A nanobody against a NifU N-terminal domain protein

The target is the NIF system FeS cluster assembly NifU N-terminal domain-containing protein from Clostridiaceae: MATVPEKLAAYAKMENIMPPDAQCTGCVQGDDRLVILGFKTERKLITEIGYLSSDAKLPILHACMNALCELMKGKAVVTAGLPQRNAIAKLLSDNGTLSEADQSFAIMAELALNYAVCDYASRCKE

The starting nanobody, numbered sequentially rather than by an antibody scheme: QVQLVESGGGLVQAEGSLRLSCLVSGDVSILLVAGWYRQAPGKQREFVARIVYYDELDYADSVRGRFTISKDNSKKTLYLQMGSLQPEDTAVYYCRLIGFNHYWGQGTQVTVSS

A model of the two together, with the target as the first chain:
């Protein structure tokens, strides 16, 4: 079973790159870092999801973003609108919690997704 | 504030070449993506090429091997070198920047005659 540092490193190395034709996007800035998350849907289900970050080397940021992307693949957009920060923390820790510093990146990931879901509601209505 | 101005479009014969330029003016804060899209008459706008993570290049399958995206940061200019042009490449070509905001140029017409 992977240790907590190994779980974080595994997620940080994933390559969930934002699709160039993403239909819905959400952008968040904090501490001079910029993150954008985008997804595509079919029949209100997320079929592709990924992100881009201005900070290429911060493992906790990438781990949180990739963990969120993995959680949302195949999910309904309405599910993506629910709070996700605790689900991210559960994937990256043994006890379901992150430090306060690390938790800020799970919140950043959740906010980016929330903005993308709002974008979906305004553009992709069916 | 930020403006994108495309140039270099025009009429060209099949198998010909063109180079498009996109000049970026205004406050150039953090950028995540620089890319090109196109829209043919009666069709939806489609992806052509992009630069992500600074130097990683991504191309649509229909243009891979024929088109080359590049940038010159000192000139704040994005380029698209188009070779082996075919009539189906006829479209209005738009540059796009994604950072804190999404920016689109007004477009430049490329017409490929047979």
């Amino acid at each position: 079973m992977a240790t907590v540092p190994e779980k974080l490193a595994a997620y940080a190395k994933m390559e969930n790159i934002m699709p160039p034709d993403a239909q819905c996007t959400g952008c968040v800035q904090g501490d001079d870092r910029l993150v954008i998350l985008g997804f595509k849907t079919e029949r209100k289900l997320i079929t592709e999801i990924g992100y881009l970050s201005s900070d290429a080397k911060l493992p906790i940021l990438h781990a949180c973003m990739n963990a969120l992307c993995e959680l949302m693949k195949g999910k309904a957009v309405v599910t993506a609108g629910l709070p996700q920060r605790n689900a991210i923390a559960k994937l990256l820790s043994d006890n379901g919690t992150l430090s306060e510093a690390d938790q800020s990146f799970a919140i950043m990931a959740e906010l980016a997704l929330n903005y993308a879901v709002c974008d979906y509601a305004s553009r992709c209505k069916e | 504030q930020v403006q994108l101005v495309e140039s270099g479009g025009g009429l060209v014969q099949a198998e010909g070449s063109l180079r498009l330029s996109c000049l970026v003016s205004g406050d150039v804060s953090i950028l995540l993506v620089a890319g090109w899209y196109r829209q043919a008459p009666g069709k939806q706008r489609e992806f052509v090429a992009r630069i992500v993570y600074y130097d990683e290049l991504d191309y649509a399958d229909s243009v891979r091997g024929r088109f080359t995206i590049s940038k010159d940061n000192s000139k704040k200019t994005l380029y698209l070198q188009m070779g082996s042009l075919q009539p189906e490449d006829t479209a209005v070509y738009y540059c796009r920047l994604i950072g804190f905001n999404h920016y689109w140029g007004q477009g430049t017409q490329v017409t490929v005659s047979s």

Every structure here is modelled, and every verdict on binding is a prediction, not a measurement.

What does G99R, a long charged side chain in the binder's CDR3, do? It scores below the starting design, which remains the reference, the best design so far. Gly99 grazes the target's Cys27 and Leu34, whereas the arginine variant cannot be placed reliably. There may be too little room for it.

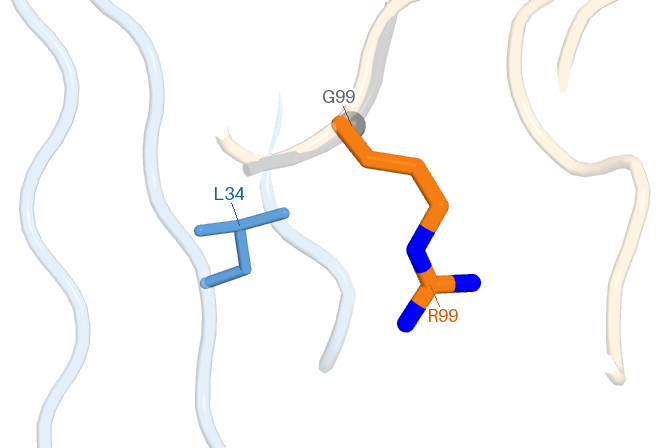
G99R overlaid on the earlier pose near target Leu34, with the old residue gray, the new one orange and the target blue. These views use one predicted model apiece and draw its polar contacts as dashes; only those that persist from model to model count as bonds in the text.

And what about a single methyl group there, G99A? The modelled interaction gets stronger, and this becomes the reference. Ala99 touches the target's Cys27 and Leu34 as lightly as glycine does, so the contacts do not explain the gain. Alanine may restrain the loop or fill a small gap.

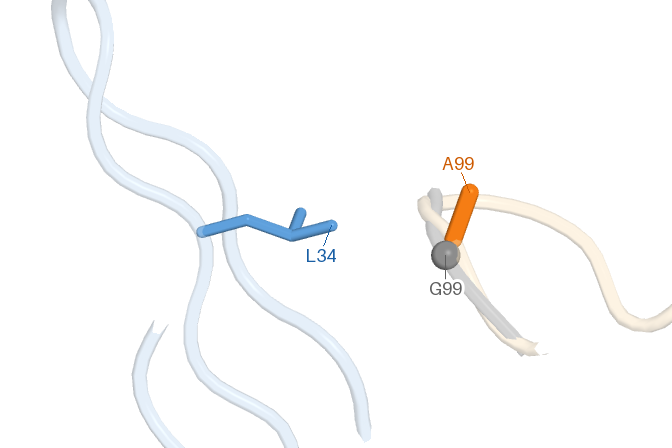
G99A beside target Leu34.

How does the same position respond to an aromatic ring, A99W? The calculation strongly disfavors it, and Ala99 stays. The light contacts with the target's Cys27 and Leu34 give way to an uncertain pose. Taken with arginine, tryptophan suggests a size limit here.

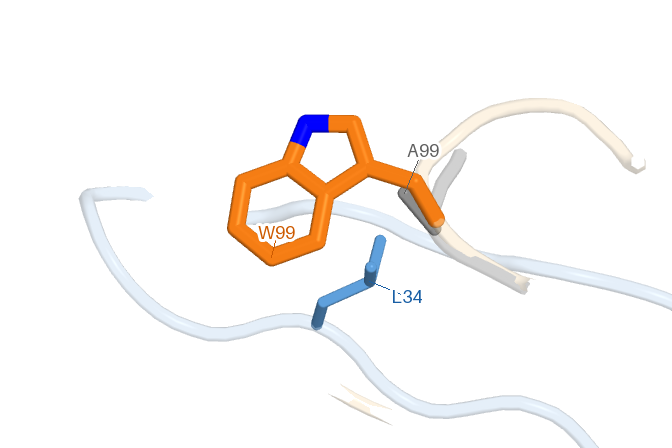
A99W overlaid on the earlier pose, beside target Leu34.

What happens when D58A removes a charge from CDR2? The variant scores far below the reference. Asp58 only brushes the target's Pro20, yet without it the model finds no dependable arrangement. So faint a contact hardly explains this; perhaps the carboxylate organizes neighboring binder side chains.

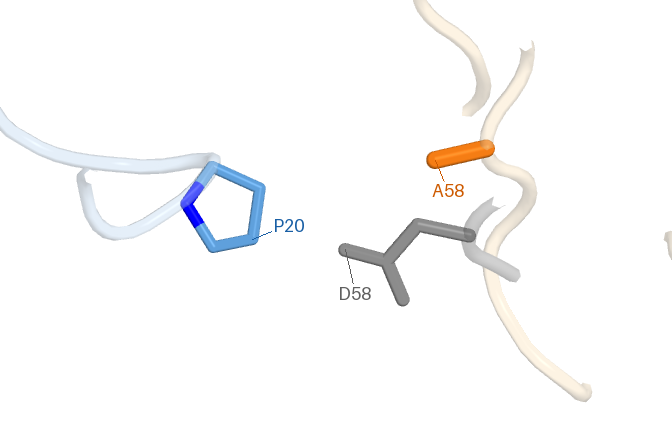
D58A near target Pro20.

Suppose R50L trades a CDR2 arginine for a hydrophobic residue: what follows? It makes a much poorer predicted binder. Arg50 hydrogen-bonds to the backbone of the target's Met18 and lies against Pro20. A leucine side chain cannot make that bond, which may be why the variant has no clear placement.

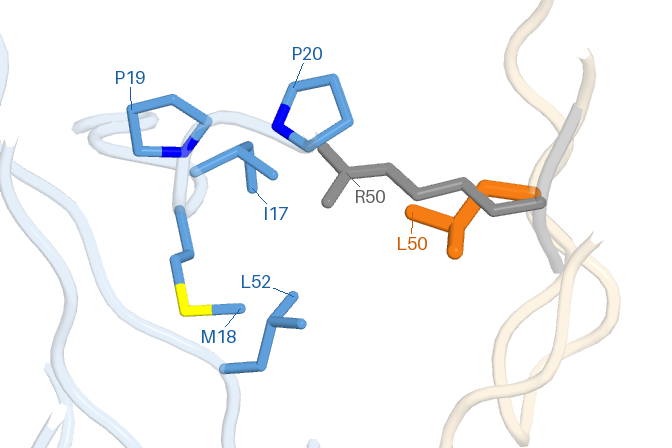
R50L overlaid on the earlier pose, with target Ile17, Met18, Pro19, Pro20 and Leu52.

How do two CDR3 substitutions, F100Y and H102R, fare together? The modelled interaction gets weaker. Tyr100 keeps the phenylalanine's packing against the target's Gln29 and Leu34, while Arg102 replaces the histidine's packing on target Thr25 with a hydrogen bond. A new bond need not repay the cost of taking polar groups out of water, though this step cannot assign the loss to either change.

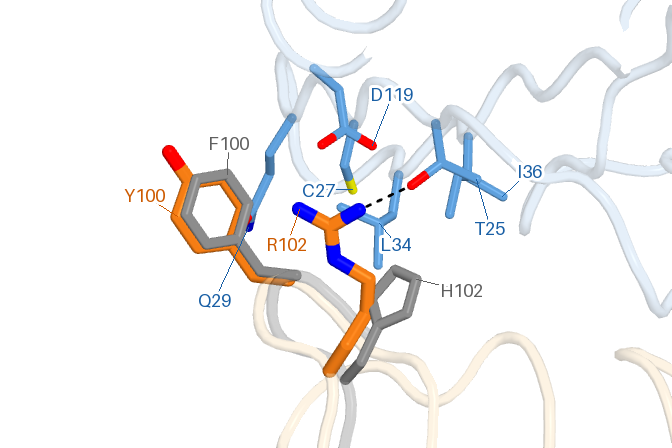
F100Y and H102R among target Thr25, Cys27, Gln29, Leu34 and Ile36.

What of V52I in CDR2 with I98N in CDR3? The pair scores far below the reference. Beforehand, binder Val52 rests on target Leu52 and binder Ile98 skims target Met18 and Ile36; afterwards the pose is unreliable. Polar asparagine may suit those hydrophobic neighbors poorly, but the isoleucine could also contribute.

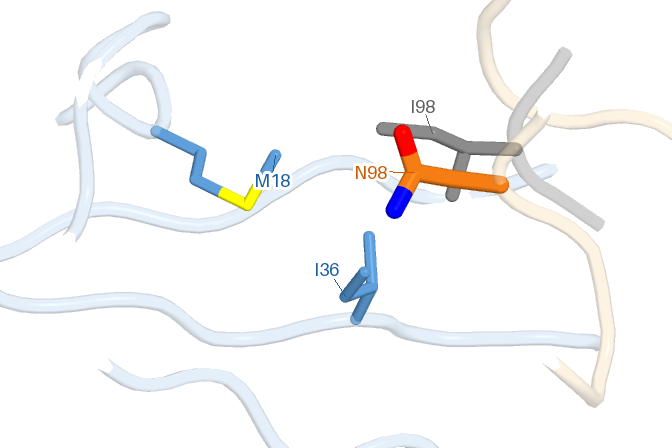
I98N near target Met18 and Ile36.

Where do L32R in CDR1 and D58N in CDR2 take the design? They are heavily disfavored by the calculation. Binder Leu32 nestles against the target's Leu34, Ile36, Ser53 and Ser54, and Asp58 just reaches target Pro20, but the variant has no trustworthy pose. Putting charge on a partly hydrophobic patch could be costly, as could losing the carboxylate again.

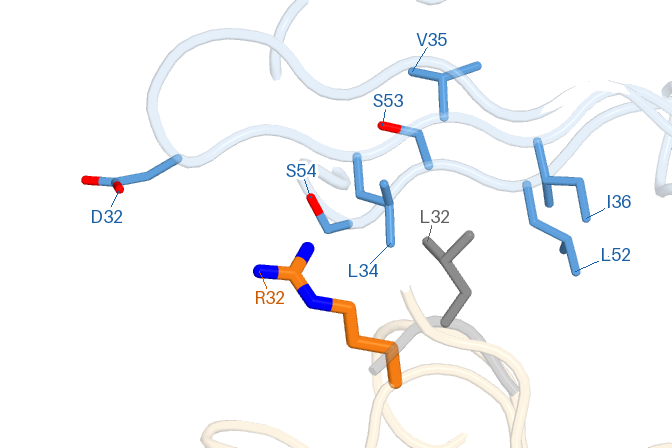
L32R overlaid on the earlier pose, with target Leu34, Ile36, Leu52, Ser53 and Ser54.

What if Y53F removes a hydroxyl while F100A removes a ring? The modelled interaction gets much weaker. In the reference, Tyr53 of CDR2 leans on the target's Leu52 and Ser53, and Phe100 on its Gln29 and Leu34. The variant cannot be positioned with confidence, and this step alone does not say which loss matters.

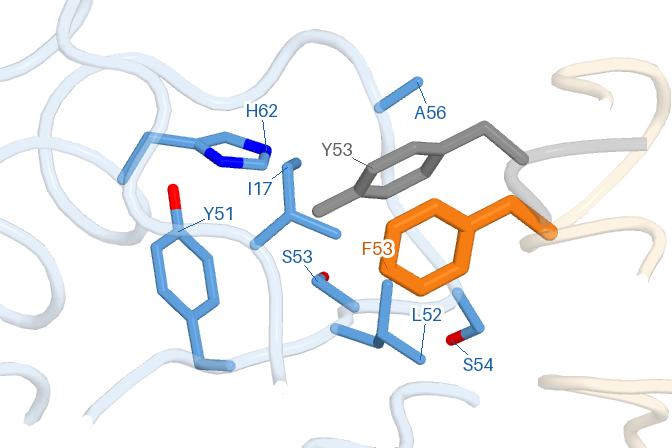
Y53F overlaid on the earlier pose, with target Tyr51, Leu52, Ser53 and Ser54.

How does CDR1 take a larger hydrophobic residue, V33F? The result is a far poorer predicted binder. Val33 makes only glancing contact with target Leu52, and phenylalanine leaves the complex ill defined. A light contact need not mean spare room, and the ring probably crowds its surroundings.

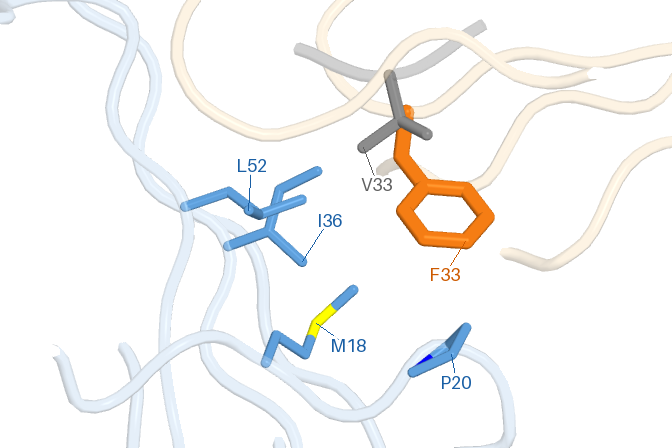
V33F with target Met18, Pro20, Ile36 and Leu52.

What does one more carbon do in CDR2, with V52L? This scores above the reference and replaces it, with Ala99 retained. The binder's new Leu52 packs against the target's Leu52, just as valine does. Since the partner is unchanged, leucine's longer reach may simply give a closer fit.

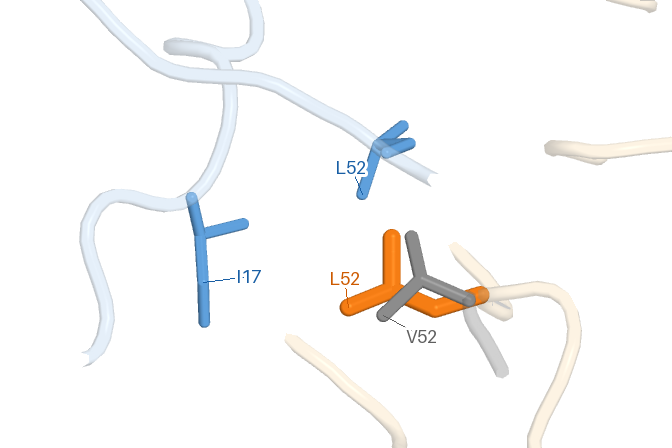
V52L beside target Ile17 and Leu52.

And if that loop receives L52T and Y54H? The calculation disfavors them by a wide margin. Binder Leu52 on target Leu52 and binder Tyr54 on target Ala56 give way to an unsettled pose. Shorter, more polar threonine plausibly sacrifices hydrophobic packing, though the histidine's share is unknown.

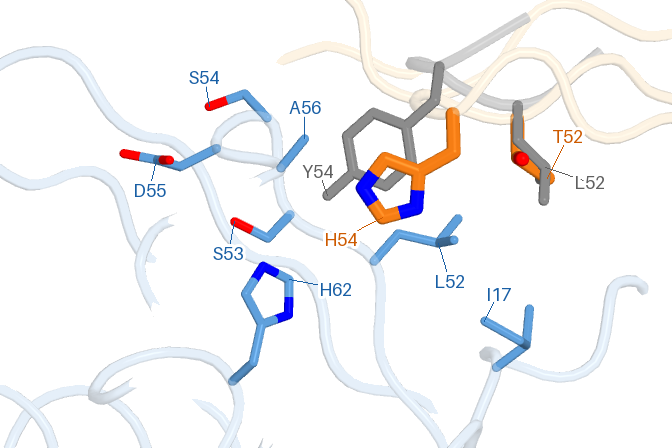
L52T and Y54H with target Ile17, Leu52, Ser54 and Ala56.

Does reversing a CDR2 charge with E56K matter? It scores about level with the reference, which is kept. Glu56 has no steady partner, while Lys56 grazes the target's Glu15 and Ile17, and binder Tyr54 gains a hydrogen bond to the backbone of target Ala56. These extra contacts apparently add little.

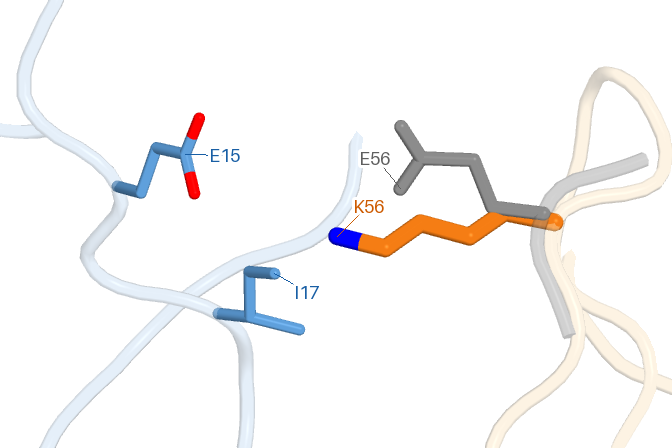
E56K near target Glu15 and Ile17.

What comes of combining L32F with F100Y? The modelled interaction becomes far weaker. Leu32 sits against the target's Leu34, Ile36, Ser53 and Ser54, and Phe100 against its Cys27, Gln29 and Leu34; the variant has no convincing placement. A rigid ring may fit poorly at position 32, but Tyr100 also appears in an earlier losing pair, so neither can be singled out.

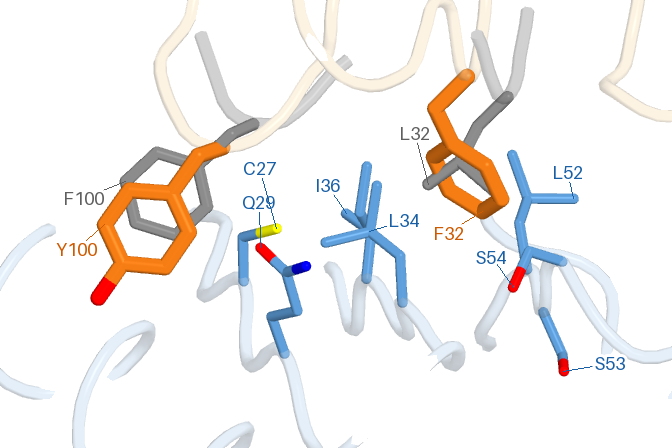
L32F and F100Y with target Cys27, Gln29, Leu34, Ile36, Ser53 and Ser54.

What does F100S, from large aromatic to small polar, do alone? Predicted binding is essentially unchanged, and the reference keeps Phe100. Serine only brushes the target's Cys27, Gln29 and Leu34, where the ring packs, so that packing seems dispensable. This casts suspicion on Y53F in its earlier pairing with F100A, without isolating it.

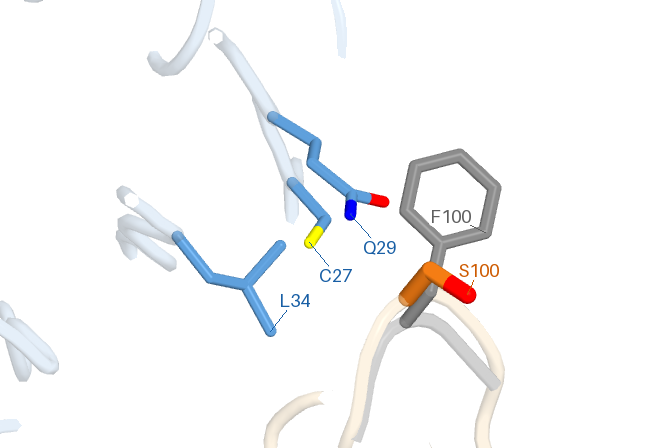
F100S beside target Cys27, Gln29 and Leu34.

How about a ring nearby in CDR3, I98Y? It scores far below the reference. Tyr98 presses against the target's Met18 and Ile36, which isoleucine merely skims, but binder Phe100 loses its packing on target Leu34. Since serine is tolerated at position 100, that loss may be a sign of wider loop displacement more than the cause itself.

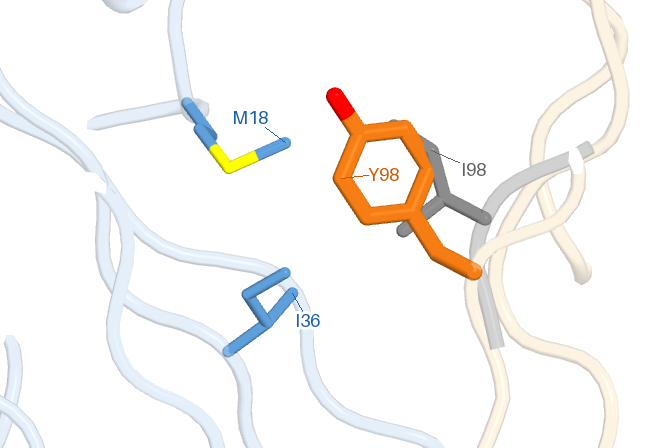
I98Y with target Met18 and Ile36.

What happens when V33A and Y54G trim CDR1 and CDR2 together? The pair makes a better predicted binder and becomes the reference. Ala33 keeps valine's light touch on target Leu52, Gly54 gives up the tyrosine's packing on target Ala56, and binder Leu32 gains packing against target Leu52. Less bulk may let the loops settle closer, though neither substitution can claim the credit alone.

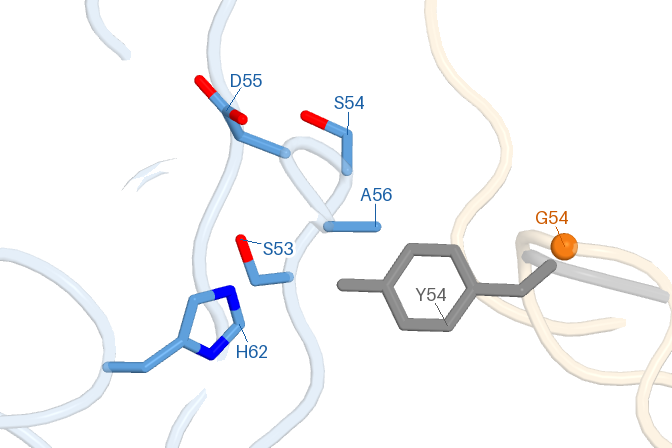
Y54G with target Ser53, Ser54, Asp55, Ala56 and His62.

The best design overall carries V33A, V52L, Y54G and G99A. It scores far above the start, and its interface is modelled with confidence.

Its sequence: QVQLVESGGGLVQAEGSLRLSCLVSGDVSILLAAGWYRQAPGKQREFVARILYGDELDYADSVRGRFTISKDNSKKTLYLQMGSLQPEDTAVYYCRLIAFNHYWGQGTQVTVSS

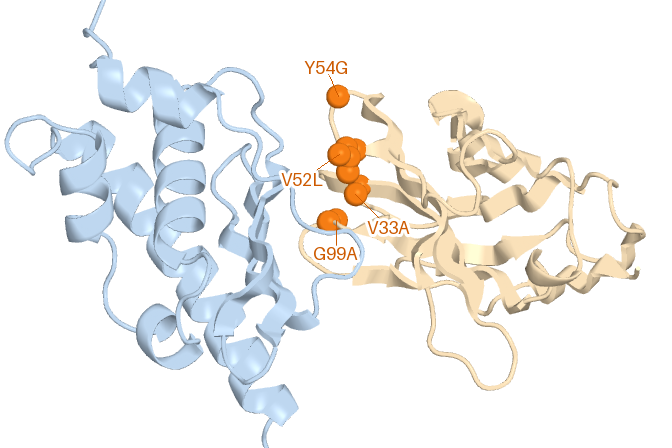
The final complex, with the target pale blue, the binder pale orange and side chains that differ from the start as orange spheres.

So what does this target want from a binder? The predictions favor medium-sized hydrophobic side chains against its strand residues Leu34, Ile36 and Leu52, supplied by the binder's Ile30, Leu32 and Leu52. The best model also offers hydrogen bonds to the target's loop backbone: binder Arg50 to Met18, framework Tyr37 to Pro20, and binder Tyr53 to Ser54. Framework Phe47 rests on target Pro20, and binder His102 on target Thr25 and Ile36. Binder Asp58 is worth keeping despite its faint contact, whereas Phe100 can give way to serine and position 56 accepts either charge.

The predictions also favor small residues around these contacts: alanine at binder position 99, and alanine at 33 together with glycine at 54. They disfavor large side chains at 33, 98 and 99, leucine in place of Arg50, and alanine in place of Asp58. Changes to Leu32 or Tyr53, and polar residues at 52 or 98, look risky too, although that evidence comes largely from paired substitutions.